# Designing an antibody against a UPF0175 family protein

The target is a small UPF0175 family protein from Cytophagales. Its site spans helices and loops, mixing arginines and aspartates with hydrophobic side chains.

Target sequence: MTITIPDELIEQAHLAPNELRTDLAAYLYEHRRLTLGQARRLAGMDLLTFQHELANRDIVIQFGVDDLEKDMKNLKMI

Starting antibody Fv: VH: QVQLVQSGPEVKKPGTSMKISCKASGFIFSELEIQWVRQARGQRLEWIGWITPDNGNTNYAQKFQERVTITRDMSTSTAYMELSSLRSEDTAVYYCAALGVFDIDLDYWGQGTLVTVSS VL: DIQMTQSPSSLSASVGDRVTITCRASQSVGNDLNWYQQKPGRAPKLLIYAASSLASGVPSRFSGSGSGTDFTLTISSLQPEDFATYYCQQEYSEPSTFGQGTKLEIK

Here is the predicted structure of the unmutated complex.
Amino acid sequence: MTITIPDELIEQAHLAPNELRTDLAAYLYEHRRLTLGQARRLAGMDLLTFQHELANRDIVIQFGVDDLEKDMKNLKMI
Amino acid sequence: QVQLVQSGPEVKKPGTSMKISCKASGFIFSELEIQWVRQARGQRLEWIGWITPDNGNTNYAQKFQERVTITRDMSTSTAYMELSSLRSEDTAVYYCAALGVFDIDLDYWGQGTLVTVSS
Amino acid sequence: DIQMTQSPSSLSASVGDRVTITCRASQSVGNDLNWYQQKPGRAPKLLIYAASSLASGVPSRFSGSGSGTDFTLTISSLQPEDFATYYCQQEYSEPSTFGQGTKLEIK
């Protein structure tokens, strides 16, 4: 399936074309739809560059559902 | 219909270089990532690096960083991997693999190229 | 580098058996884990990606599970064409690394 987005809409949204791919990759990673490796490949980046982009968006690197749950419990404050 | 075809086997002396081609047929070449992996006899698979044909960007495993060059030719839909300063421990079957940038389960492998390094 | 350790290194099984192969990562790889099948003299073939997603054209008797550090490949009812070596691979951290393989032989 292909999605076509008019250039005019991209310009009106103030997005560079590579920003759109990066935003989509970051969104799909954050929502557990892609693995880290799949998402960085969609963004056209190596893993370190993509991790930097995730950090800029305040997206936490996932270690696994169980690992994430442990991290959340460990960060629990009084 | 879709396939990756690699160049034929090579026998090399230590200290020389080898260059393997990987021609992609039936793919949209600009929508791939081409990975290079090797396997010595009886050993595990070892990742060498990748190239993104669309922009020519590469990434190499540190072990190979100083000896490997991965390139591509968009007009022929062909990727190349060159390994220099060959040693006997570089004897292996070398594979190229095409991964889809937009098709996450696209993972096709070439037939492999045996490179033998002996004096 | 993230080390991938498979267990067992080899096993013998009969057609119709349920087979389980495990893969352990030295540190978490999330769900960035693939499984490959390789027959002698042939290139690897992708079976499972993203830990549990079945690749296109792969029979449903293959399944994957796990996340983080511990992963399992299961063949629910072994067929004659399933005798091969199986590898796990992580794509969480570069360099991408493979397990040492599990050779599945006919009993």

HC and LC mark the antibody's heavy and light chains, each numbered sequentially. All structures and binding changes here are computed from modelled interfaces rather than measured. Each mutant is built on and compared with the current lead, initially the starting design.

## HC asparagine 55 to serine

HC Asn55, in CDR-H2, grazes target Gly44. What happens with a shorter polar residue?

The mutation is predicted to be strongly deleterious. No reliable pose emerges, but serine may lack the reach this position needs.

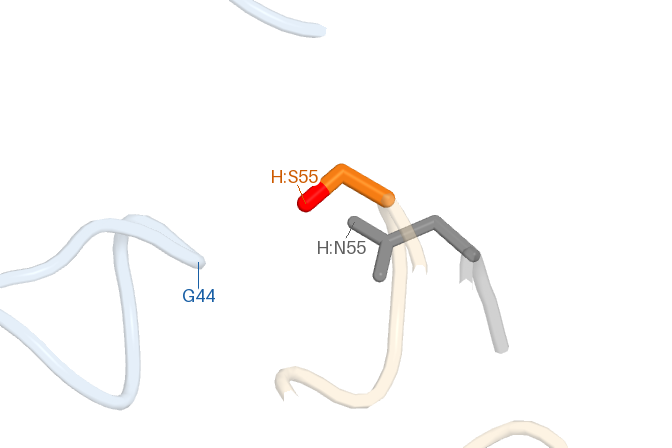
HC asparagine 55 to serine is overlaid on the earlier pose, with the old side chain gray, the new orange and target Gly44 blue. These views use one predicted model apiece and draw its polar contacts as dashes; the text follows the consensus of the predictions, so the two can differ.

## HC asparagine 59 to phenylalanine

HC Asn59, in CDR-H2, lightly contacts target Asp46. How does an aromatic ring fare here?

It is predicted to diminish binding. The pose is uncertain, though a nonpolar ring may be a poor neighbor for a carboxylate.

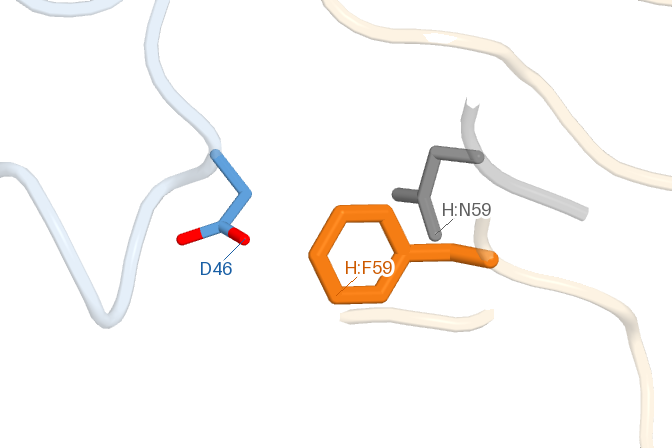
HC asparagine 59 to phenylalanine appears beside target Asp46.

## HC valine 101 to phenylalanine

HC Val101, in CDR-H3, rests against target Arg41 and Leu42. What does a larger hydrophobic residue do?

The predicted effect is deleterious. Contacts are unresolved, but the ring may be too bulky.

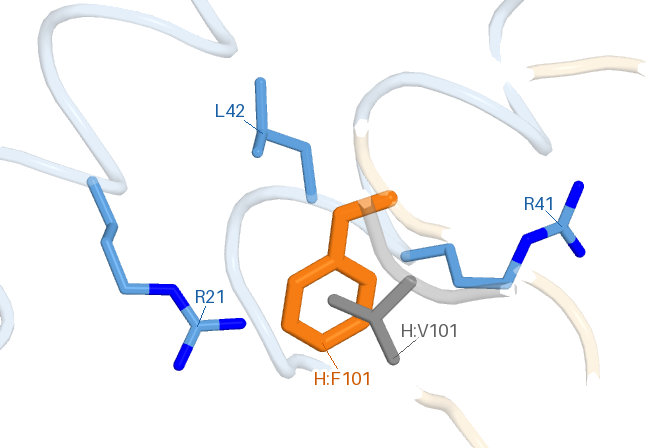
HC valine 101 to phenylalanine is shown with target Arg21, Arg41 and Leu42.

## HC glycine 100 to tryptophan and LC aspartate 32 to glycine

HC Gly100, in CDR-H3, brushes target Arg41. LC Asp32, in CDR-L1, hydrogen-bonds to target Thr35 and the backbone of Leu36 and Gly37. What if both change?

Together they are predicted to diminish binding, and no dependable pose results. Added bulk or lost hydrogen bonds could be responsible.

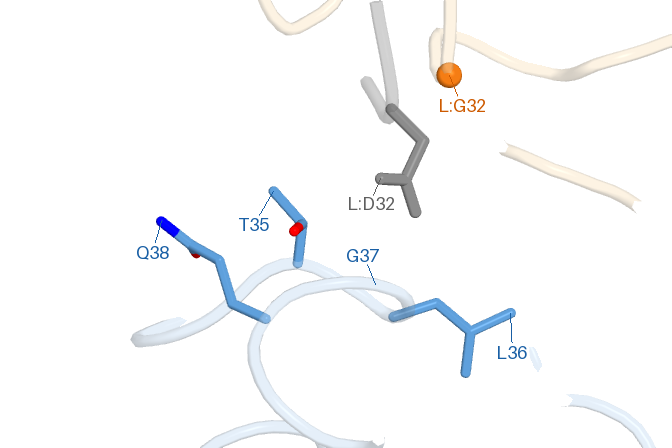
LC aspartate 32 to glycine appears with target Thr35 through Gln38.

## LC asparagine 31 to serine and LC aspartate 32 to serine

In CDR-L1, LC Asn31 skims target Thr35, to which LC Asp32 hydrogen-bonds. How do serines compare?

The pair is predicted to be deleterious. The arrangement is unclear, but serine may not reproduce aspartate's hydrogen bonds; neither mutation is isolated.

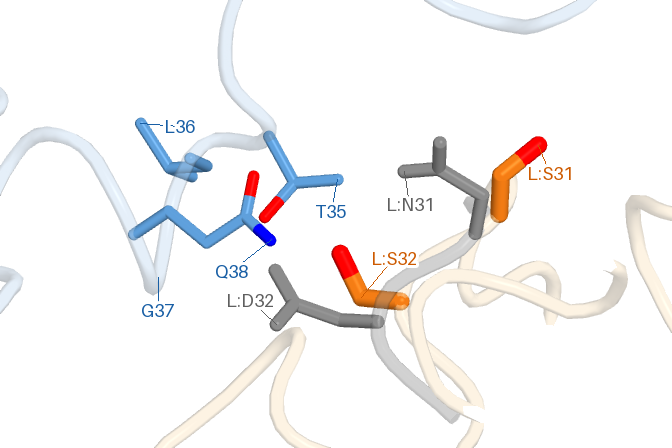
LC asparagine 31 to serine and aspartate 32 to serine appear with target Thr35 through Gln38.

## LC glycine 30 to leucine

LC Gly30, in CDR-L1, just reaches target Phe63 and Gly64. What does leucine do here?

Leucine is predicted to diminish binding. Its placement is uncertain, and it may be too long for the space.

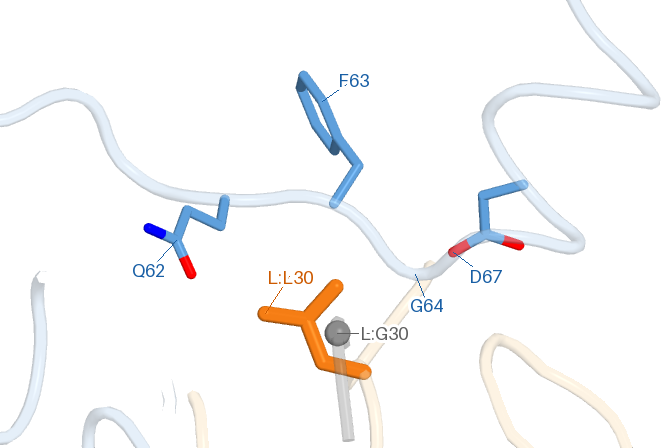
LC glycine 30 to leucine is shown with target Gln62, Phe63, Gly64 and Asp67.

## LC glycine 30 to valine

What does valine do in place of the same LC Gly30, beside target Phe63 and Gly64?

It is predicted to boost binding, and this mutant becomes the current lead. LC Val30 nestles against target Phe63, suggesting that a compact hydrophobic group fits where leucine does not.

HC Asn55 and LC Tyr92 gain hydrogen bonds to the target backbone at Gly44 and Gln62, respectively. Some contacts with target Leu36, Gln38 and Ile61 are lost.

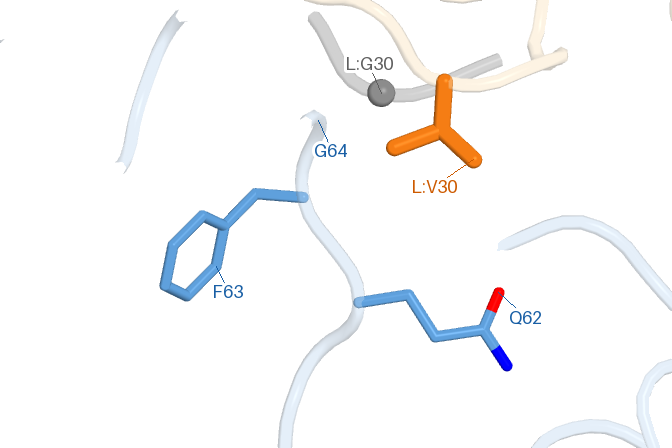
LC glycine 30 to valine is shown with target Gln62, Phe63 and Gly64.

## HC isoleucine 104 to leucine and LC valine 29 to isoleucine

HC Ile104, in CDR-H3, leans on target Leu34, while LC Val29, in CDR-L1, has no consistent target contact. Do these conservative swaps matter?

They are predicted to be beneficial, and both enter the current lead. HC Leu104 meets target Gln38 as well as Leu34, while LC Ile29 gains no lasting contact. Better packing or altered loop support could explain the gain.

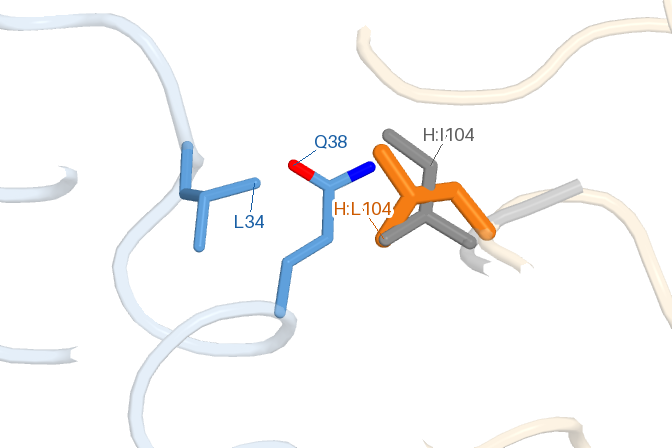
HC isoleucine 104 to leucine appears beside target Leu34 and Gln38.

## HC asparagine 55 to serine

HC Asn55 now hydrogen-bonds to the backbone of target Gly44. How does serine fare in this setting?

Again, it is predicted to diminish binding sharply. There is no trustworthy pose, but serine is plausibly too short for that bond.

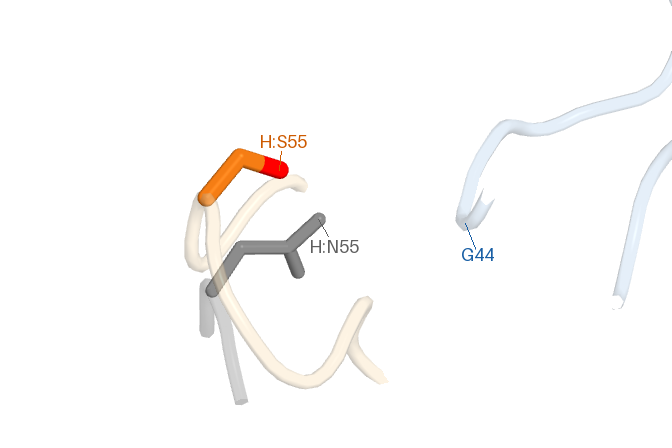
HC asparagine 55 to serine is overlaid on the earlier pose near target Gly44.

## LC aspartate 32 to leucine

LC Asp32 hydrogen-bonds to target Thr35 and the Gly37 backbone. What about a nonpolar residue of similar shape?

Leucine is predicted to be highly deleterious. The pose is unresolved, but its inability to form side-chain hydrogen bonds is a likely cause.

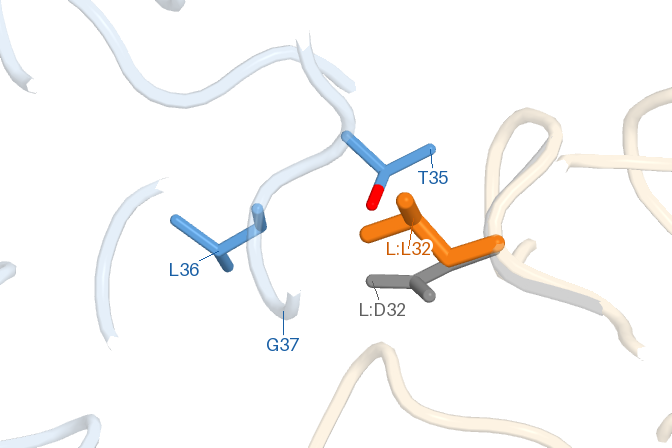
LC aspartate 32 to leucine is overlaid on the earlier pose near target Thr35, Leu36 and Gly37.

## HC tryptophan 50 to tyrosine

HC Trp50, in CDR-H2, lies against target Arg40, Met45 and Asp46. How does another aromatic compare?

Tyrosine is predicted to diminish binding greatly. It cannot be placed reliably, and its smaller ring may cover too little of this surface.

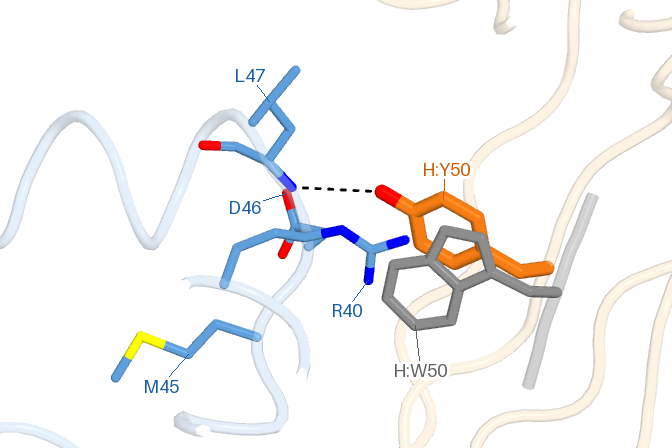
HC tryptophan 50 to tyrosine appears with target Arg40, Met45, Asp46 and Leu47.

## HC threonine 52 to proline and HC valine 101 to isoleucine

HC Thr52, in CDR-H2, grazes target Gly44, and HC Val101 contacts target Arg41 and Leu42. What does changing both do?

The predicted effect is strongly deleterious, with no clear pose. Proline might distort its loop, though this mutant cannot separate the mutations.

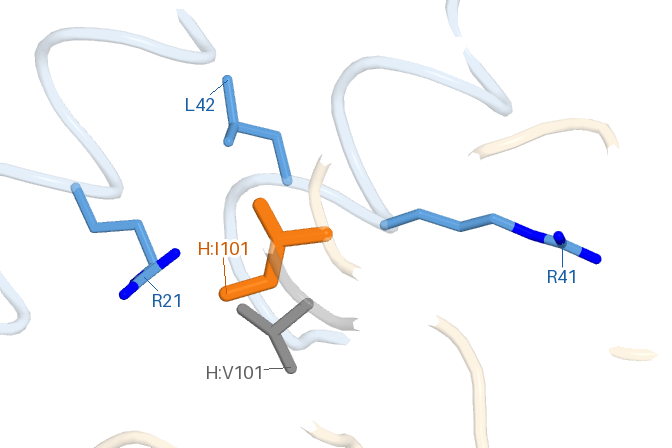
HC valine 101 to isoleucine appears with target Arg21, Arg41 and Leu42.

## HC leucine 106 to serine

HC Leu106, in CDR-H3, makes no persistent target contact. Does its identity matter?

Serine is predicted to be very deleterious. It makes no persistent contact either, so direct contacts do not explain this. Leucine may support the loop, and LC Glu94 now lies near the like-charged target Asp46.

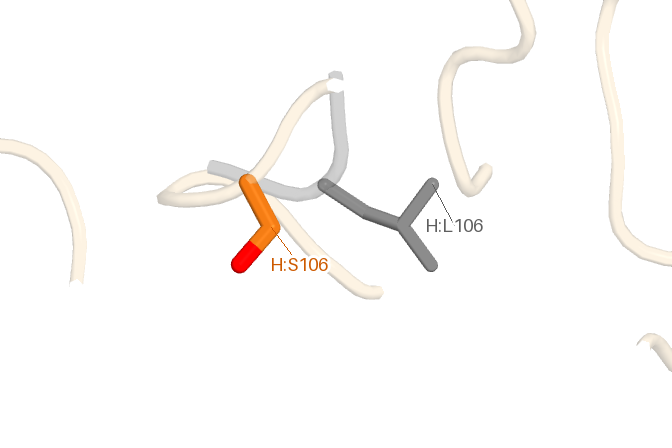
HC leucine 106 to serine is shown with the old binder overlaid on the new pose.

## HC threonine 52 to glutamine

HC Thr52 only brushes target Gly44. What does a longer polar residue do?

Glutamine is predicted to boost binding and joins the current lead. It sits against target Gly44 and hydrogen-bonds to the Arg41 backbone, probably thanks to its reach. LC Ser28 also picks up packing and a hydrogen bond with target Asp67.

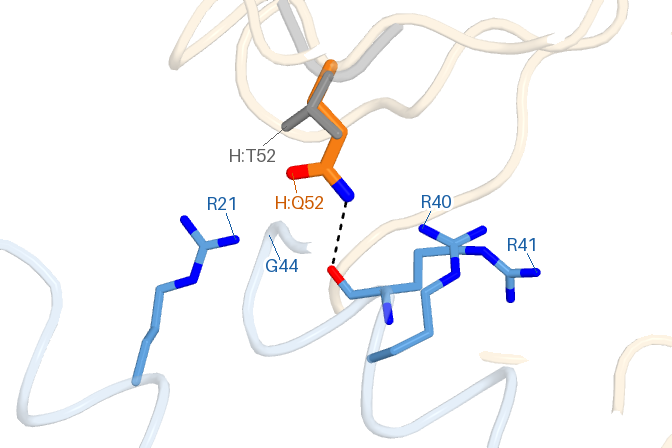
HC threonine 52 to glutamine appears with target Arg21, Arg40, Arg41 and Gly44.

## HC leucine 104 to asparagine

HC Leu104 contacts target Leu34 and Gln38. What if it turns polar?

The mutation is predicted to be deleterious. Asparagine keeps target Gln38 but loses Leu34, which probably prefers a hydrophobic partner. Contacts with target Arg41, Ile61 and Asp67 also drop away elsewhere.

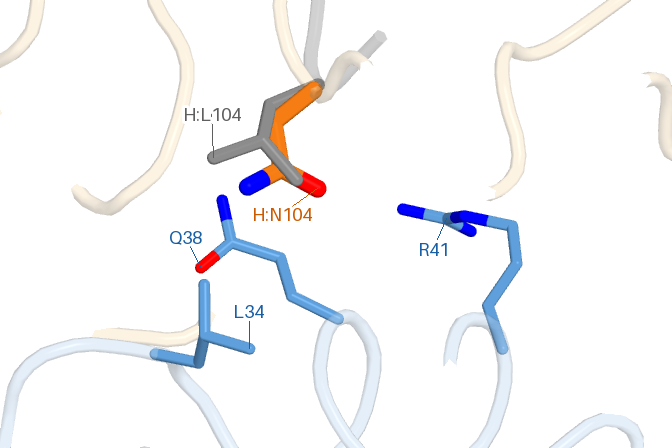
HC leucine 104 to asparagine is shown with target Leu34, Gln38 and Arg41.

## HC glutamate 33 to proline and LC serine 28 to arginine

HC Glu33, in CDR-H1, forms salt bridges with target Arg40 and Arg41. LC Ser28, in CDR-L1, hydrogen-bonds to target Asp67. How does this pair of mutations fare?

It is predicted to diminish binding severely, leaving the pose uncertain. Losing the salt bridges may outweigh any attraction between arginine and target Asp67, but either mutation could contribute.

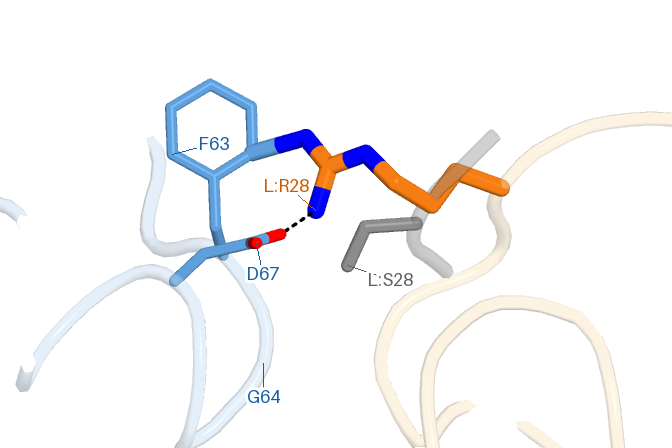
LC serine 28 to arginine appears with target Phe63, Gly64 and Asp67.

## LC glutamate 94 to tyrosine

LC Glu94, in CDR-L3, rests on target Leu47 and hydrogen-bonds to its backbone. What comes of trading charge for a ring?

The trade is predicted to be deleterious. Tyrosine contacts target Asp46 and Leu47 without that bond. HC Glu33 also loses its bridge to target Arg41, and HC Asn55 its bond to target Gly44. The added packing apparently cannot compensate.

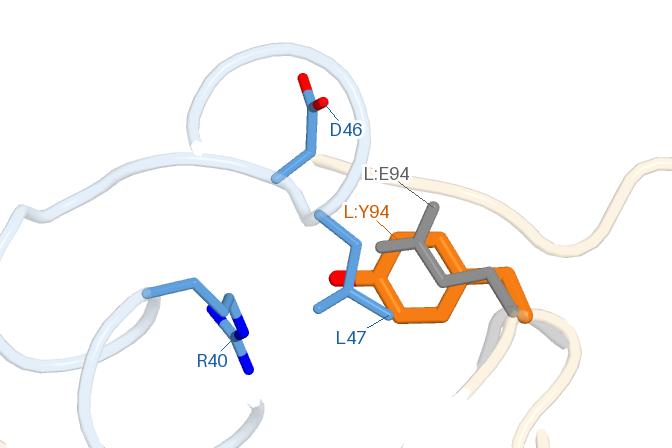
LC glutamate 94 to tyrosine is shown with target Arg40, Asp46 and Leu47.

## HC valine 101 to isoleucine

HC Val101 still meets target Arg41 and Leu42. What does isoleucine do alone?

It is predicted to be neutral, so the current lead stays. Isoleucine keeps the same partners, despite some shifts in LC contacts. This points toward proline as the problem in the earlier pairing.

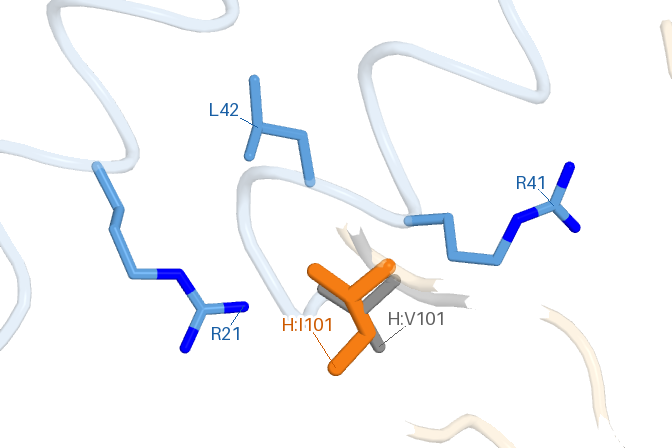
HC valine 101 to isoleucine is shown with target Arg21, Arg41 and Leu42.

## The final design

The best design combines LC glycine 30 to valine, LC valine 29 to isoleucine, HC isoleucine 104 to leucine and HC threonine 52 to glutamine. Together they are predicted to boost binding greatly over the start, with moderate confidence in the modelled interface.

Final sequence: VH: QVQLVQSGPEVKKPGTSMKISCKASGFIFSELEIQWVRQARGQRLEWIGWIQPDNGNTNYAQKFQERVTITRDMSTSTAYMELSSLRSEDTAVYYCAALGVFDLDLDYWGQGTLVTVSS VL: DIQMTQSPSSLSASVGDRVTITCRASQSIVNDLNWYQQKPGRAPKLLIYAASSLASGVPSRFSGSGSGTDFTLTISSLQPEDFATYYCQQEYSEPSTFGQGTKLEIK

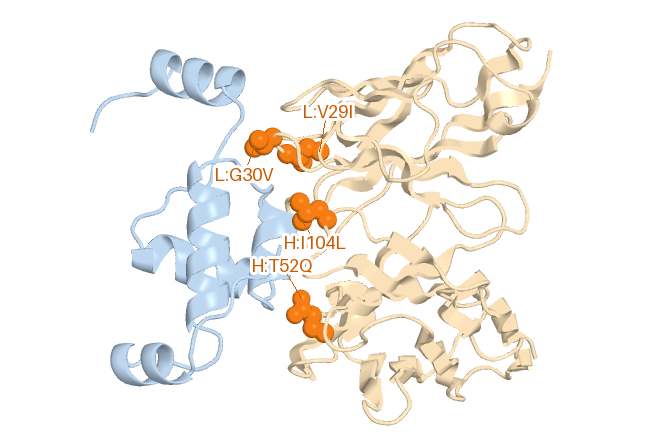
The final complex shows the target in pale blue and the binder in pale orange, with mutated side chains as orange spheres.

## What this target wants from a binder

The predictions favor acidic partners for the target's arginines: HC Glu33 for Arg40 and Arg41, LC Glu91 for Arg41, and HC Asp54 for Arg21. These pairings rest mainly on the modelled structure, since none is tested alone.

They also favor polar side chains that reach the target's backbone: HC Gln52 at Arg41, HC Asn55 at Gly44, LC Asp32 at Gly37 and LC Glu94 at Leu47.

Hydrophobic residues fare best when sized to their patch of target. That means broad HC Trp50 against Arg40, Met45 and Asp46, valine or isoleucine at HC 101 against Arg41 and Leu42, HC Leu104 against Leu34, and compact LC Val30 against Phe63.

The predictions argue against phenylalanine at HC 59 or 101, leucine at LC 30, shortening or removing the hydrogen-bonding groups above, and probably proline at HC 33 or 52. They also disfavor small polar replacements for HC Leu104 and HC Leu106, even though the latter has no consistent contact with the target.